# Substitutions in a minibinder against an acyl carrier protein

The target was an acyl carrier protein from Alphaproteobacteria.

Target sequence: MVDLRDRVSRVIAERFHVSSERITEIATLDDDLGATSIDRVEVVMSLEDEFKIDISDDQASRLHTVADVLACVMESVAKGRPTSANPPA

Starting binder sequence: MERFKRVLERMLRLARRGELGPQPLVDVVEYLIDAIREAESVEEARERAEASLEFIYEAALAMDPKNREILRELAERFLEAVEEKERELNN

Backbone model:
């Protein structure tokens, strides 16, 4: 979880040319982080490569904040991870 | 080159969806110009120029007349960058 968040933040920081500290979950890609249409395409492609996932054009159009990006990536990664706790009784 | 073409393919899909207005068009053409300027060989520059011109042609077909006119004007700037790069690499 922490490693995944760090990896996502690094990808965003590199593609948007912003410091990792500016990458908060509520930050908008466009307004807060200054992403151009090219930046958005490149970060999506970098995330696809980093996590070996496929992000459709429709999914990409819905990624407005860093939280949206994290949720998209976490859902793909989480399907292969067991929970650390027992199921509820 | 593989990544460059992937970016252009995704941008072309956005153009076909009507999602490339005037500011995204400026951004994309500046990206094409940067890609030409970053080429380190004549062969790399030519490959990037060919892919870029294919994108420009295909995107223009998908656009309304106003955005097509904007793209045509931006394409002139792109062609100037290609000519400048060819002179640079031939020295």
């Amino acid at each position: 979880m922490v490693d995944l968040r760090d990896r996502v933040s690094r990808v965003i920081a590199e593609r948007f040319h912003v410091s990792s500290e500016r990458i908060t979950e509520i930050a908008t890609l466009d307004d807060d982080l200054g992403a151009t249409s090219i930046d958005r395409v490149e970060v999506v492609m970098s995330l696809e490569d980093e996590f070996k996932i496929d992000i459709s054009d429709d999914q990409a159009s819905r990624l407005h904040t860093v939280a949206d990006v994290l949720a998209c990536v976490m859902e793909s990664v989480a399907k292969g991870r067991p929970t650390s706790a027992n199921p509820p009784a | 080159m593989e990544r460059f073409k992937r970016v252009l393919e995704r941008m072309l899909r956005l153009a076909r969806r009507g999602e490339l207005g005037p500011q995204p068009l400026v951004d994309v053409v500046e990206y094409l110009i940067d890609a030409i300027r970053e080429a380190e060989s004549v062969e790399e520059a030519r490959e990037r120029a060919e892919a870029s011109l294919e994108f420009i042609y295909e995107a223009a077909l998908a656009m309304d007349p106003k955005n097509r006119e904007i793209l045509r004007e931006l394409a002139e700037r792109f062609l100037e960058a290609v000519e400048e790069k060819e002179r640079e690499l031939n020295n």

Structures and gains or losses in binding all came from computation, and none was checked by experiment.

## Design 1: R3S and M11Q

The predicted effect of R3S with M11Q, both in the binder's first helix, was strongly negative relative to the parent sequence (the best so far, here the starting binder). R3 had formed a salt bridge with target D49, hydrogen-bonded to S46 and the E42 backbone, and packed against M45, which serine only grazed. Q11 kept methionine's contacts with target I38 and V41 and added a hydrogen bond to S37. Placing an amide against hydrophobic residues may have been costly, but either substitution could have been responsible.

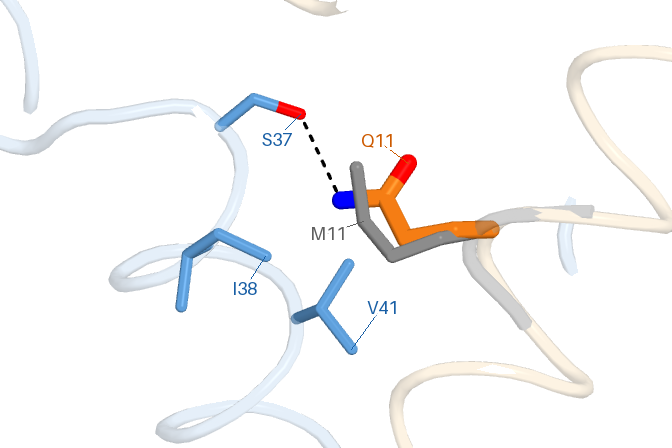
M11Q beside target S37, I38 and V41, with the old side chain gray, the new one orange and target residues blue. Here and below, any dashes link polar atoms that lie close in one sampled model; the description keeps to bonds found in a majority of the models.

## Design 2: R10L and V28Y

This design scored far below the parent sequence. Binder R10 had bridged to target E48 and D57, hydrogen-bonded to the I55 backbone and rested on V41, while V28, in the second helix, had touched I38. Leucine cannot make those polar bonds, but the new complex was too uncertain to read contacts from.

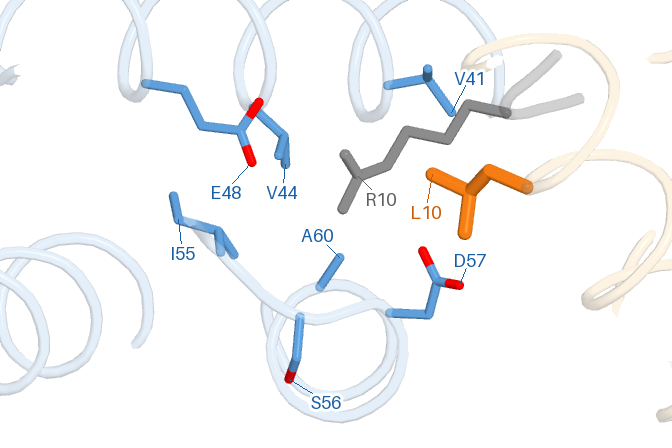
R10L with target V41, V44, E48, I55, S56, D57 and A60.

## Design 3: R3M and R17Y

With R3M and R17Y, the modelled interaction got weaker. Binder M3 retained only the packing against target M45. Further along the first helix, Y17 lay against target D57, whereas arginine had paired with D58. Removing positive charges from an acidic surface was a plausible cause, though the two effects could not be separated.

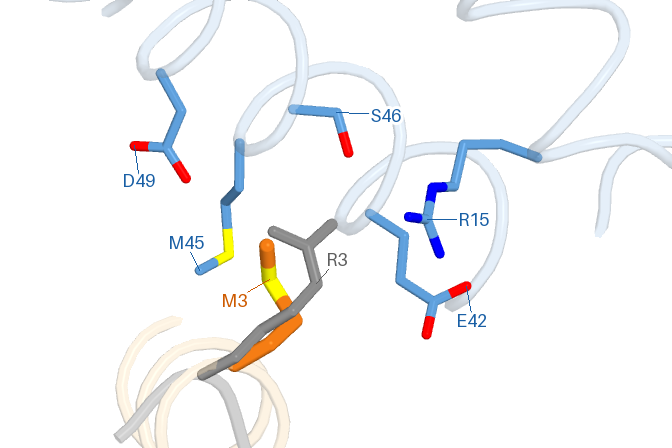
R3M with target R15, E42, M45, S46 and D49.

## Design 4: D27S

D27S, in the binder's second helix, was predicted to be damaging. Aspartate had only brushed target T36, S37 and I38, and serine packed against T36. The contacts did not explain the loss, although the carboxylate may have been useful even at a distance.

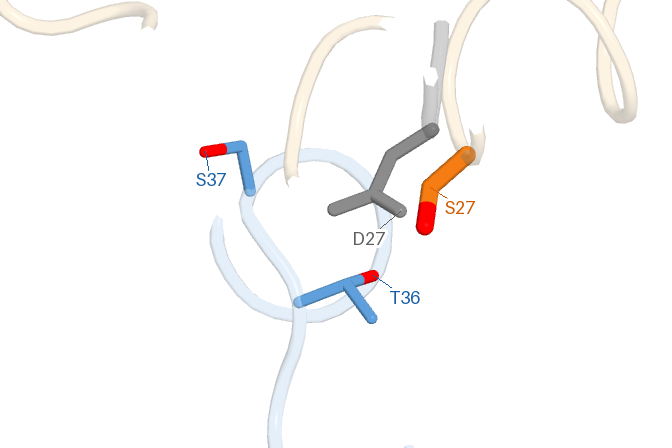
D27S near target T36 and S37.

## Design 5: R13F

R13F scored below the parent sequence. In the first helix, a salt bridge to target D57 gave way to simple packing against that residue. Binder R6 also lost its bridge to D49, while R10 gained contact with M45. An aromatic ring was probably a poor replacement for a charge partner.

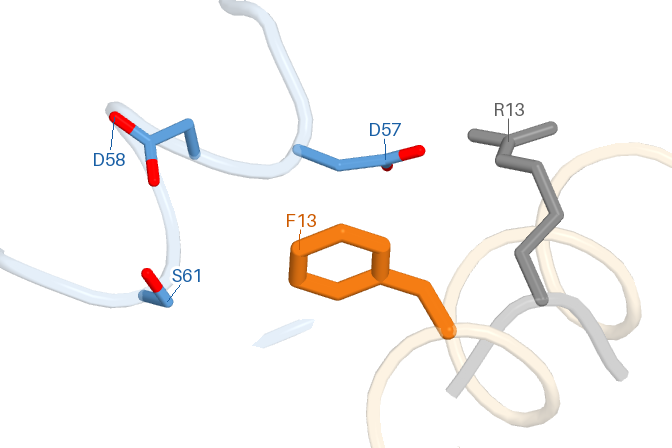
R13F alongside target D57, D58 and S61.

## Design 6: D27E

The predicted effect of D27E was positive, and it was carried into the parent sequence. Where aspartate had hardly reached the target, glutamate packed against T36 and hydrogen-bonded to both the side chain and backbone of S37. The extra methylene apparently brought the carboxylate within bonding range, outweighing the loss of binder V28's contact with target I38.

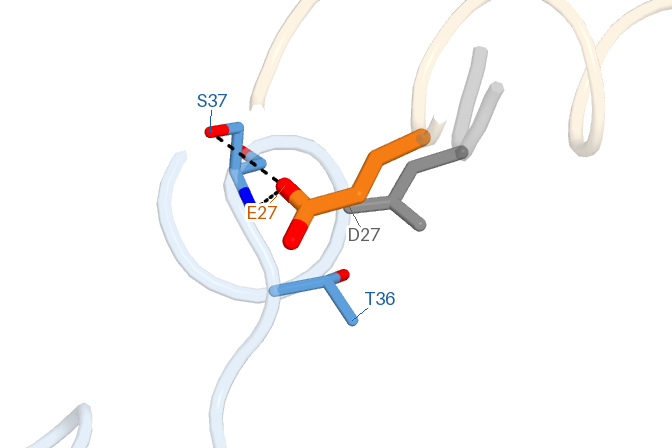
D27E next to target T36 and S37.

## Design 7: R3Q

R3Q was predicted to be tolerated, with essentially no change, and the parent sequence kept R3. Glutamine gave up the bonds to target E42, S46 and D49 and only skimmed M45. Arginine had also sat near the like charge of target R15, so relief of that repulsion may have offset the losses. A well-connected residue was therefore not necessarily an essential one.

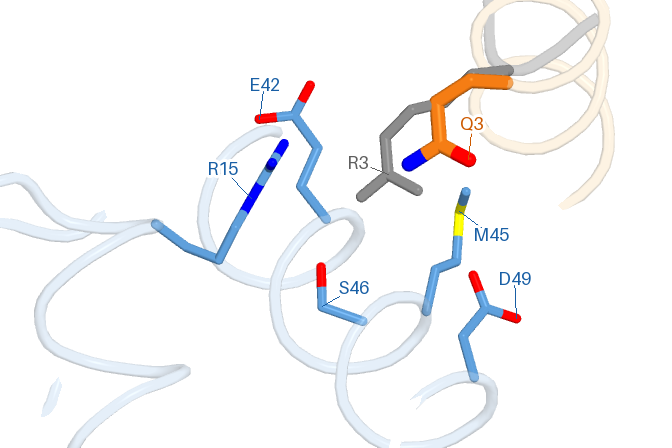
R3Q with target R15, E42, M45, S46 and D49.

## Design 8: V7L

V7L strengthened the modelled interaction and joined the parent sequence. In the preceding parent, this first-helix valine had packed only against target M45. Leucine reached I38, V41 and E42 as well, and binder R6 gained a hydrogen bond to the M45 backbone. The longer side chain seemed to cover this largely hydrophobic face of the target helix more fully.

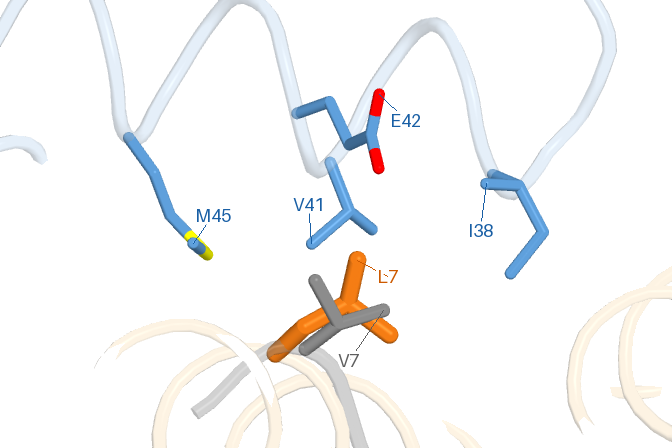
V7L against target I38, V41, E42 and M45.

## Design 9: E2R and P24A

Together, E2R and P24A scored above the parent sequence, and both were kept. Binder position 2 had no lasting target contact either way, and position 24 only grazed target S37, so contacts offered no explanation. A more positive charge might have suited the acidic target, or alanine might have helped the second helix, but neither substitution was tested alone.

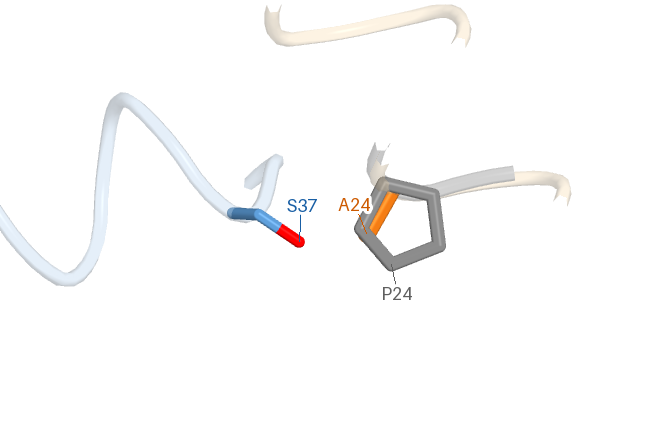
P24A near target S37.

## Design 10: R10L

On its own, R10L was predicted to be severely damaging. Leucine packed against target V41 and M45, but the salt bridges to E48 and D57 and the hydrogen bonds to the I55 and S56 backbone disappeared. Binder R6 also lost its bonds to D49 and the M45 backbone. This suggested that R10 anchored a polar network that hydrophobic packing could not replace.

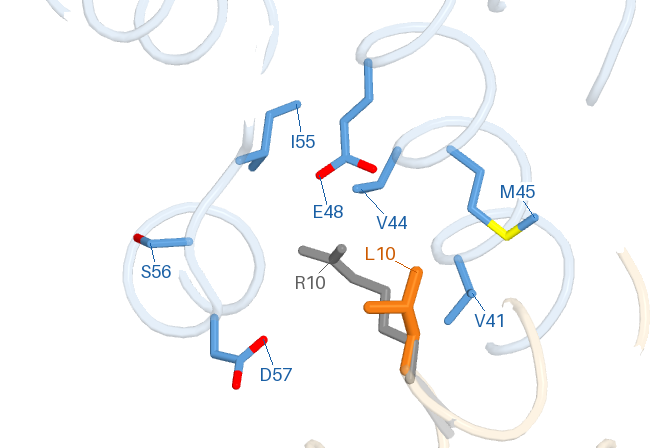
R10L with target V41, V44, M45, E48, I55, S56 and D57.

## Design 11: M11Y

The modelled interaction weakened with M11Y. Tyrosine kept the packing on target I38 and V41 and added hydrogen bonds to S37 and the I38 backbone. Binder V28 regained I38, but R13 and R17 stopped packing against target D57, and E27 against T36. The rigid ring may have shifted the binder at its neighbours' expense. As with glutamine, new hydrogen bonds here brought no predicted gain.

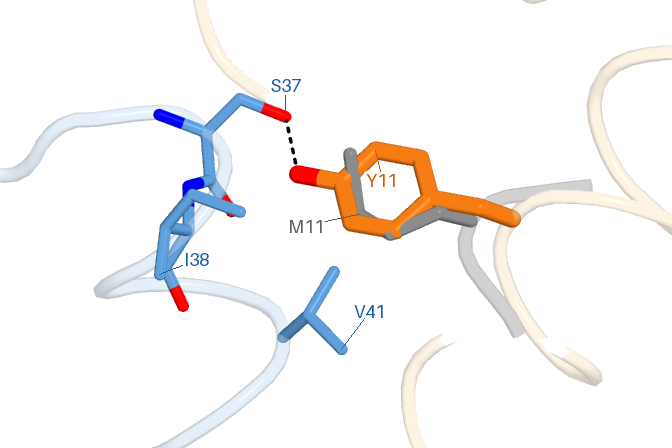
M11Y beside target S37, I38 and V41.

## Design 12: L7I

L7I had a negative predicted effect. Isoleucine still touched target V41, E42 and M45 but missed I38, and binder R6 lost its hydrogen bond to the M45 backbone. Since the two side chains are isomers, shape was the likely reason: isoleucine, like valine, branches close to the backbone.

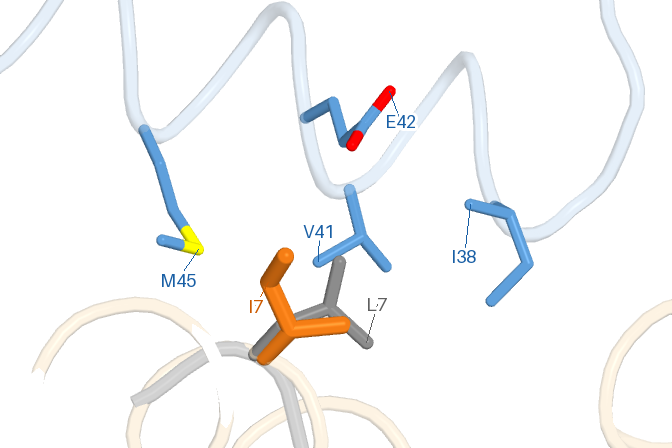
L7I against target I38, V41, E42 and M45.

## Design 13: R10K and R13K

The double lysine design scored below the parent sequence. Binder K10 kept the bridge to target E48 and packed on V41 and M45, but lost D57 and the backbone bonds to I55 and S56. K13 touched D57 without forming a salt bridge. Charge alone seemed insufficient at one or both positions, perhaps because arginine's broad guanidinium group can engage several partners at once.

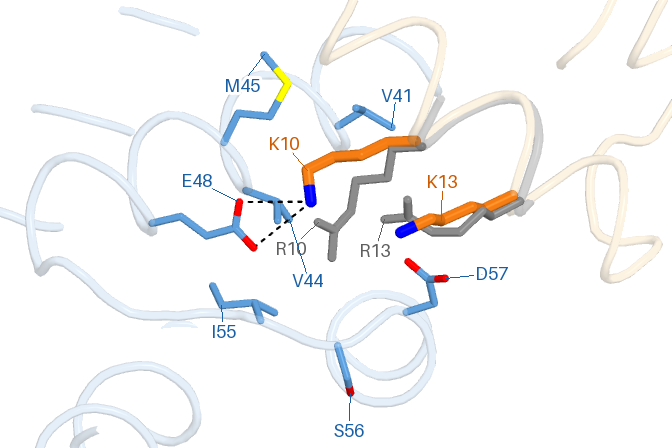
R10K and R13K with target V41, V44, M45, E48, I55, S56 and D57.

## Design 14: L7V and M63L

This pair left the predicted interaction about level and was not adopted. Binder V7 again touched only target M45, R3 lost a salt bridge to E42, and V28 regained I38. Position 63, in a binder loop, had no steady target contact before or after. M63L may have compensated indirectly, but the result left some doubt over the size of leucine's advantage at position 7.

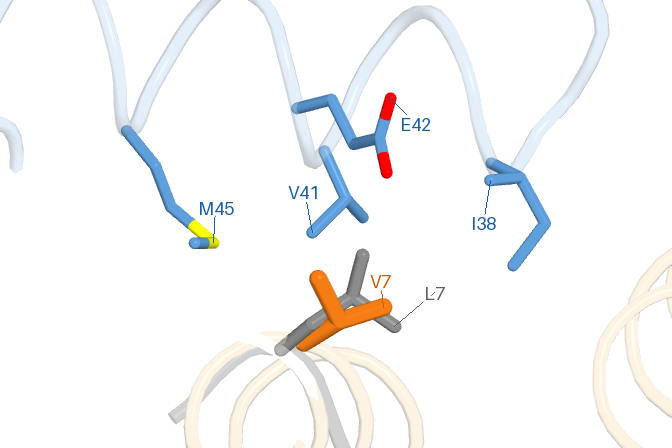
L7V against target I38, V41, E42 and M45.

## Design 15: R3N and E27K

R3N with E27K was predicted to be damaging. Binder N3 kept only the packing on target M45. K27 lost the contacts with T36 and S37 and merely brushed I38, while V28 packed against it. Lysine cannot accept hydrogen bonds as glutamate does, and R3Q had been tolerated, so E27K was the likelier cause, though it was not isolated.

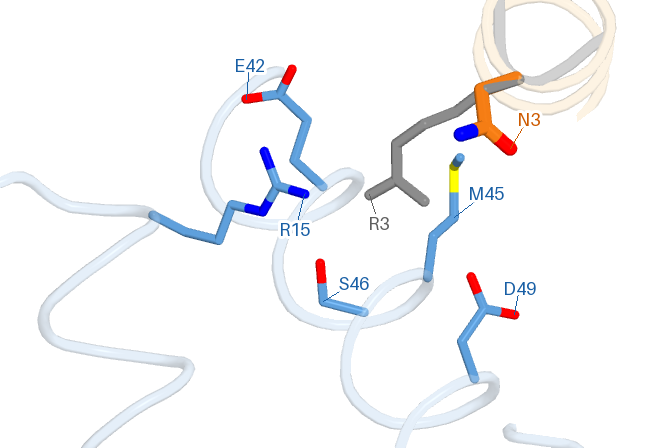
R3N with target R15, E42, M45, S46 and D49.

## Design 16: R10Y and R17Y

These tyrosines made the modelled interaction much weaker. Binder Y10 packed against target V41 and V44 but made none of arginine's polar bonds. Y17 kept the packing on target D57 and added a hydrogen bond to it. The result resembled R10L, pointing to position 10, although R17Y could have contributed.

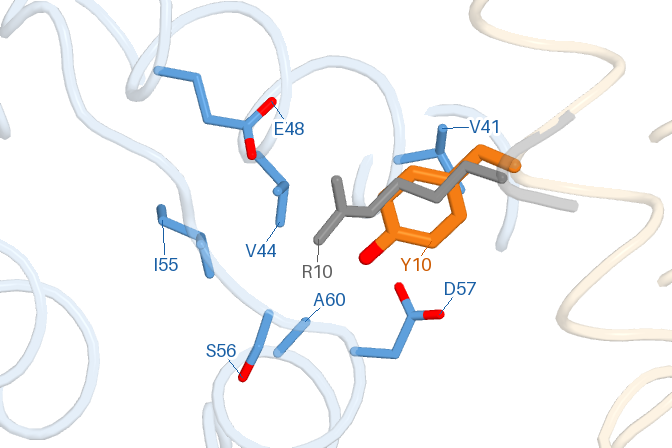
R10Y with target V41, V44, E48, I55, S56, D57 and A60.

## Design 17: R17F

R17F scored below the parent sequence. Arginine had rested against target D57, whereas phenylalanine made no persistent target contact; elsewhere, binder R10 picked up M45. Even without a salt bridge in this parent, R17 may have supplied useful attraction near target D57 and D58.

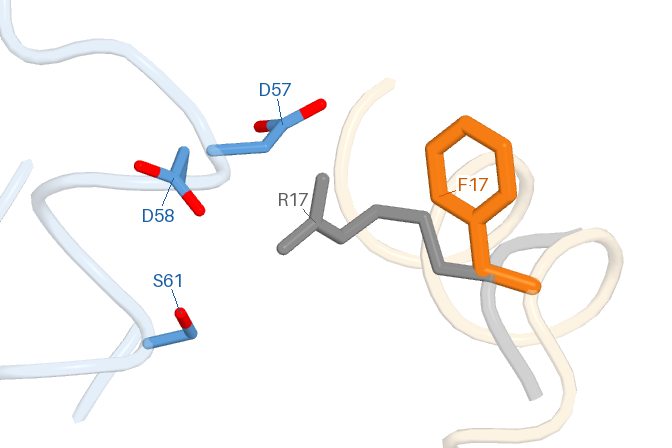
R17F alongside target D57, D58 and S61.

## The best design

Design 9, carrying E2R, V7L, P24A and D27E, was the best overall. It scored far above the starting binder, and its interface was predicted with confidence.

Final binder sequence: MRRFKRLLERMLRLARRGELGPQALVEVVEYLIDAIREAESVEEARERAEASLEFIYEAALAMDPKNREILRELAERFLEAVEEKERELNN

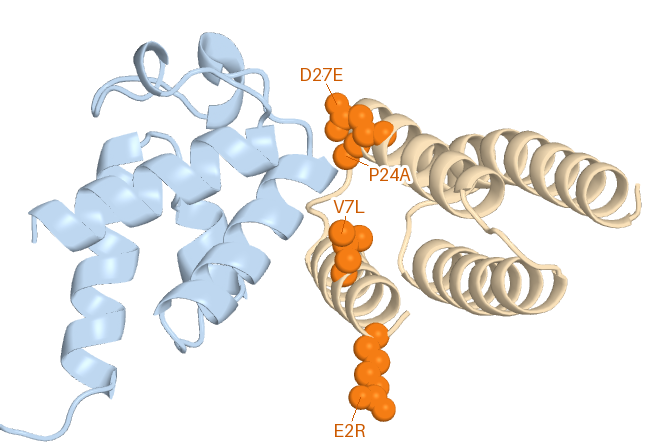
The final complex, with the target pale blue, the binder pale orange and side chains that differ from the start as orange spheres.

## What the target wanted from a binder

The predictions favored a hydrophobic centre bordered by arginines. Binder L7 and M11 covered the patch formed by target I38, V41 and M45, with Y31 also resting on I38. Leucine did better at position 7 than isoleucine and, less certainly, valine. Methionine did better at position 11 than tyrosine.

The clearest predicted preference was for arginine at binder position 10, linking target E48 and D57 with the backbone of I55 and S56. Arginine was also preferred to phenylalanine at positions 13 and 17, beside target D57. R6 paired with target E48 and D49 but was never varied, while position 3 tolerated glutamine. At position 27, the models favored glutamate, which was long enough to hydrogen-bond to target S37. R2 and A24 were supported only as a pair.

The predictions argued against hydrophobic or aromatic replacements for the arginines facing target D57, against swapping R10 and R13 together for lysine, and against removing the carboxylate at position 27. They also gave no support to chasing extra hydrogen bonds from position 11, in the hydrophobic centre.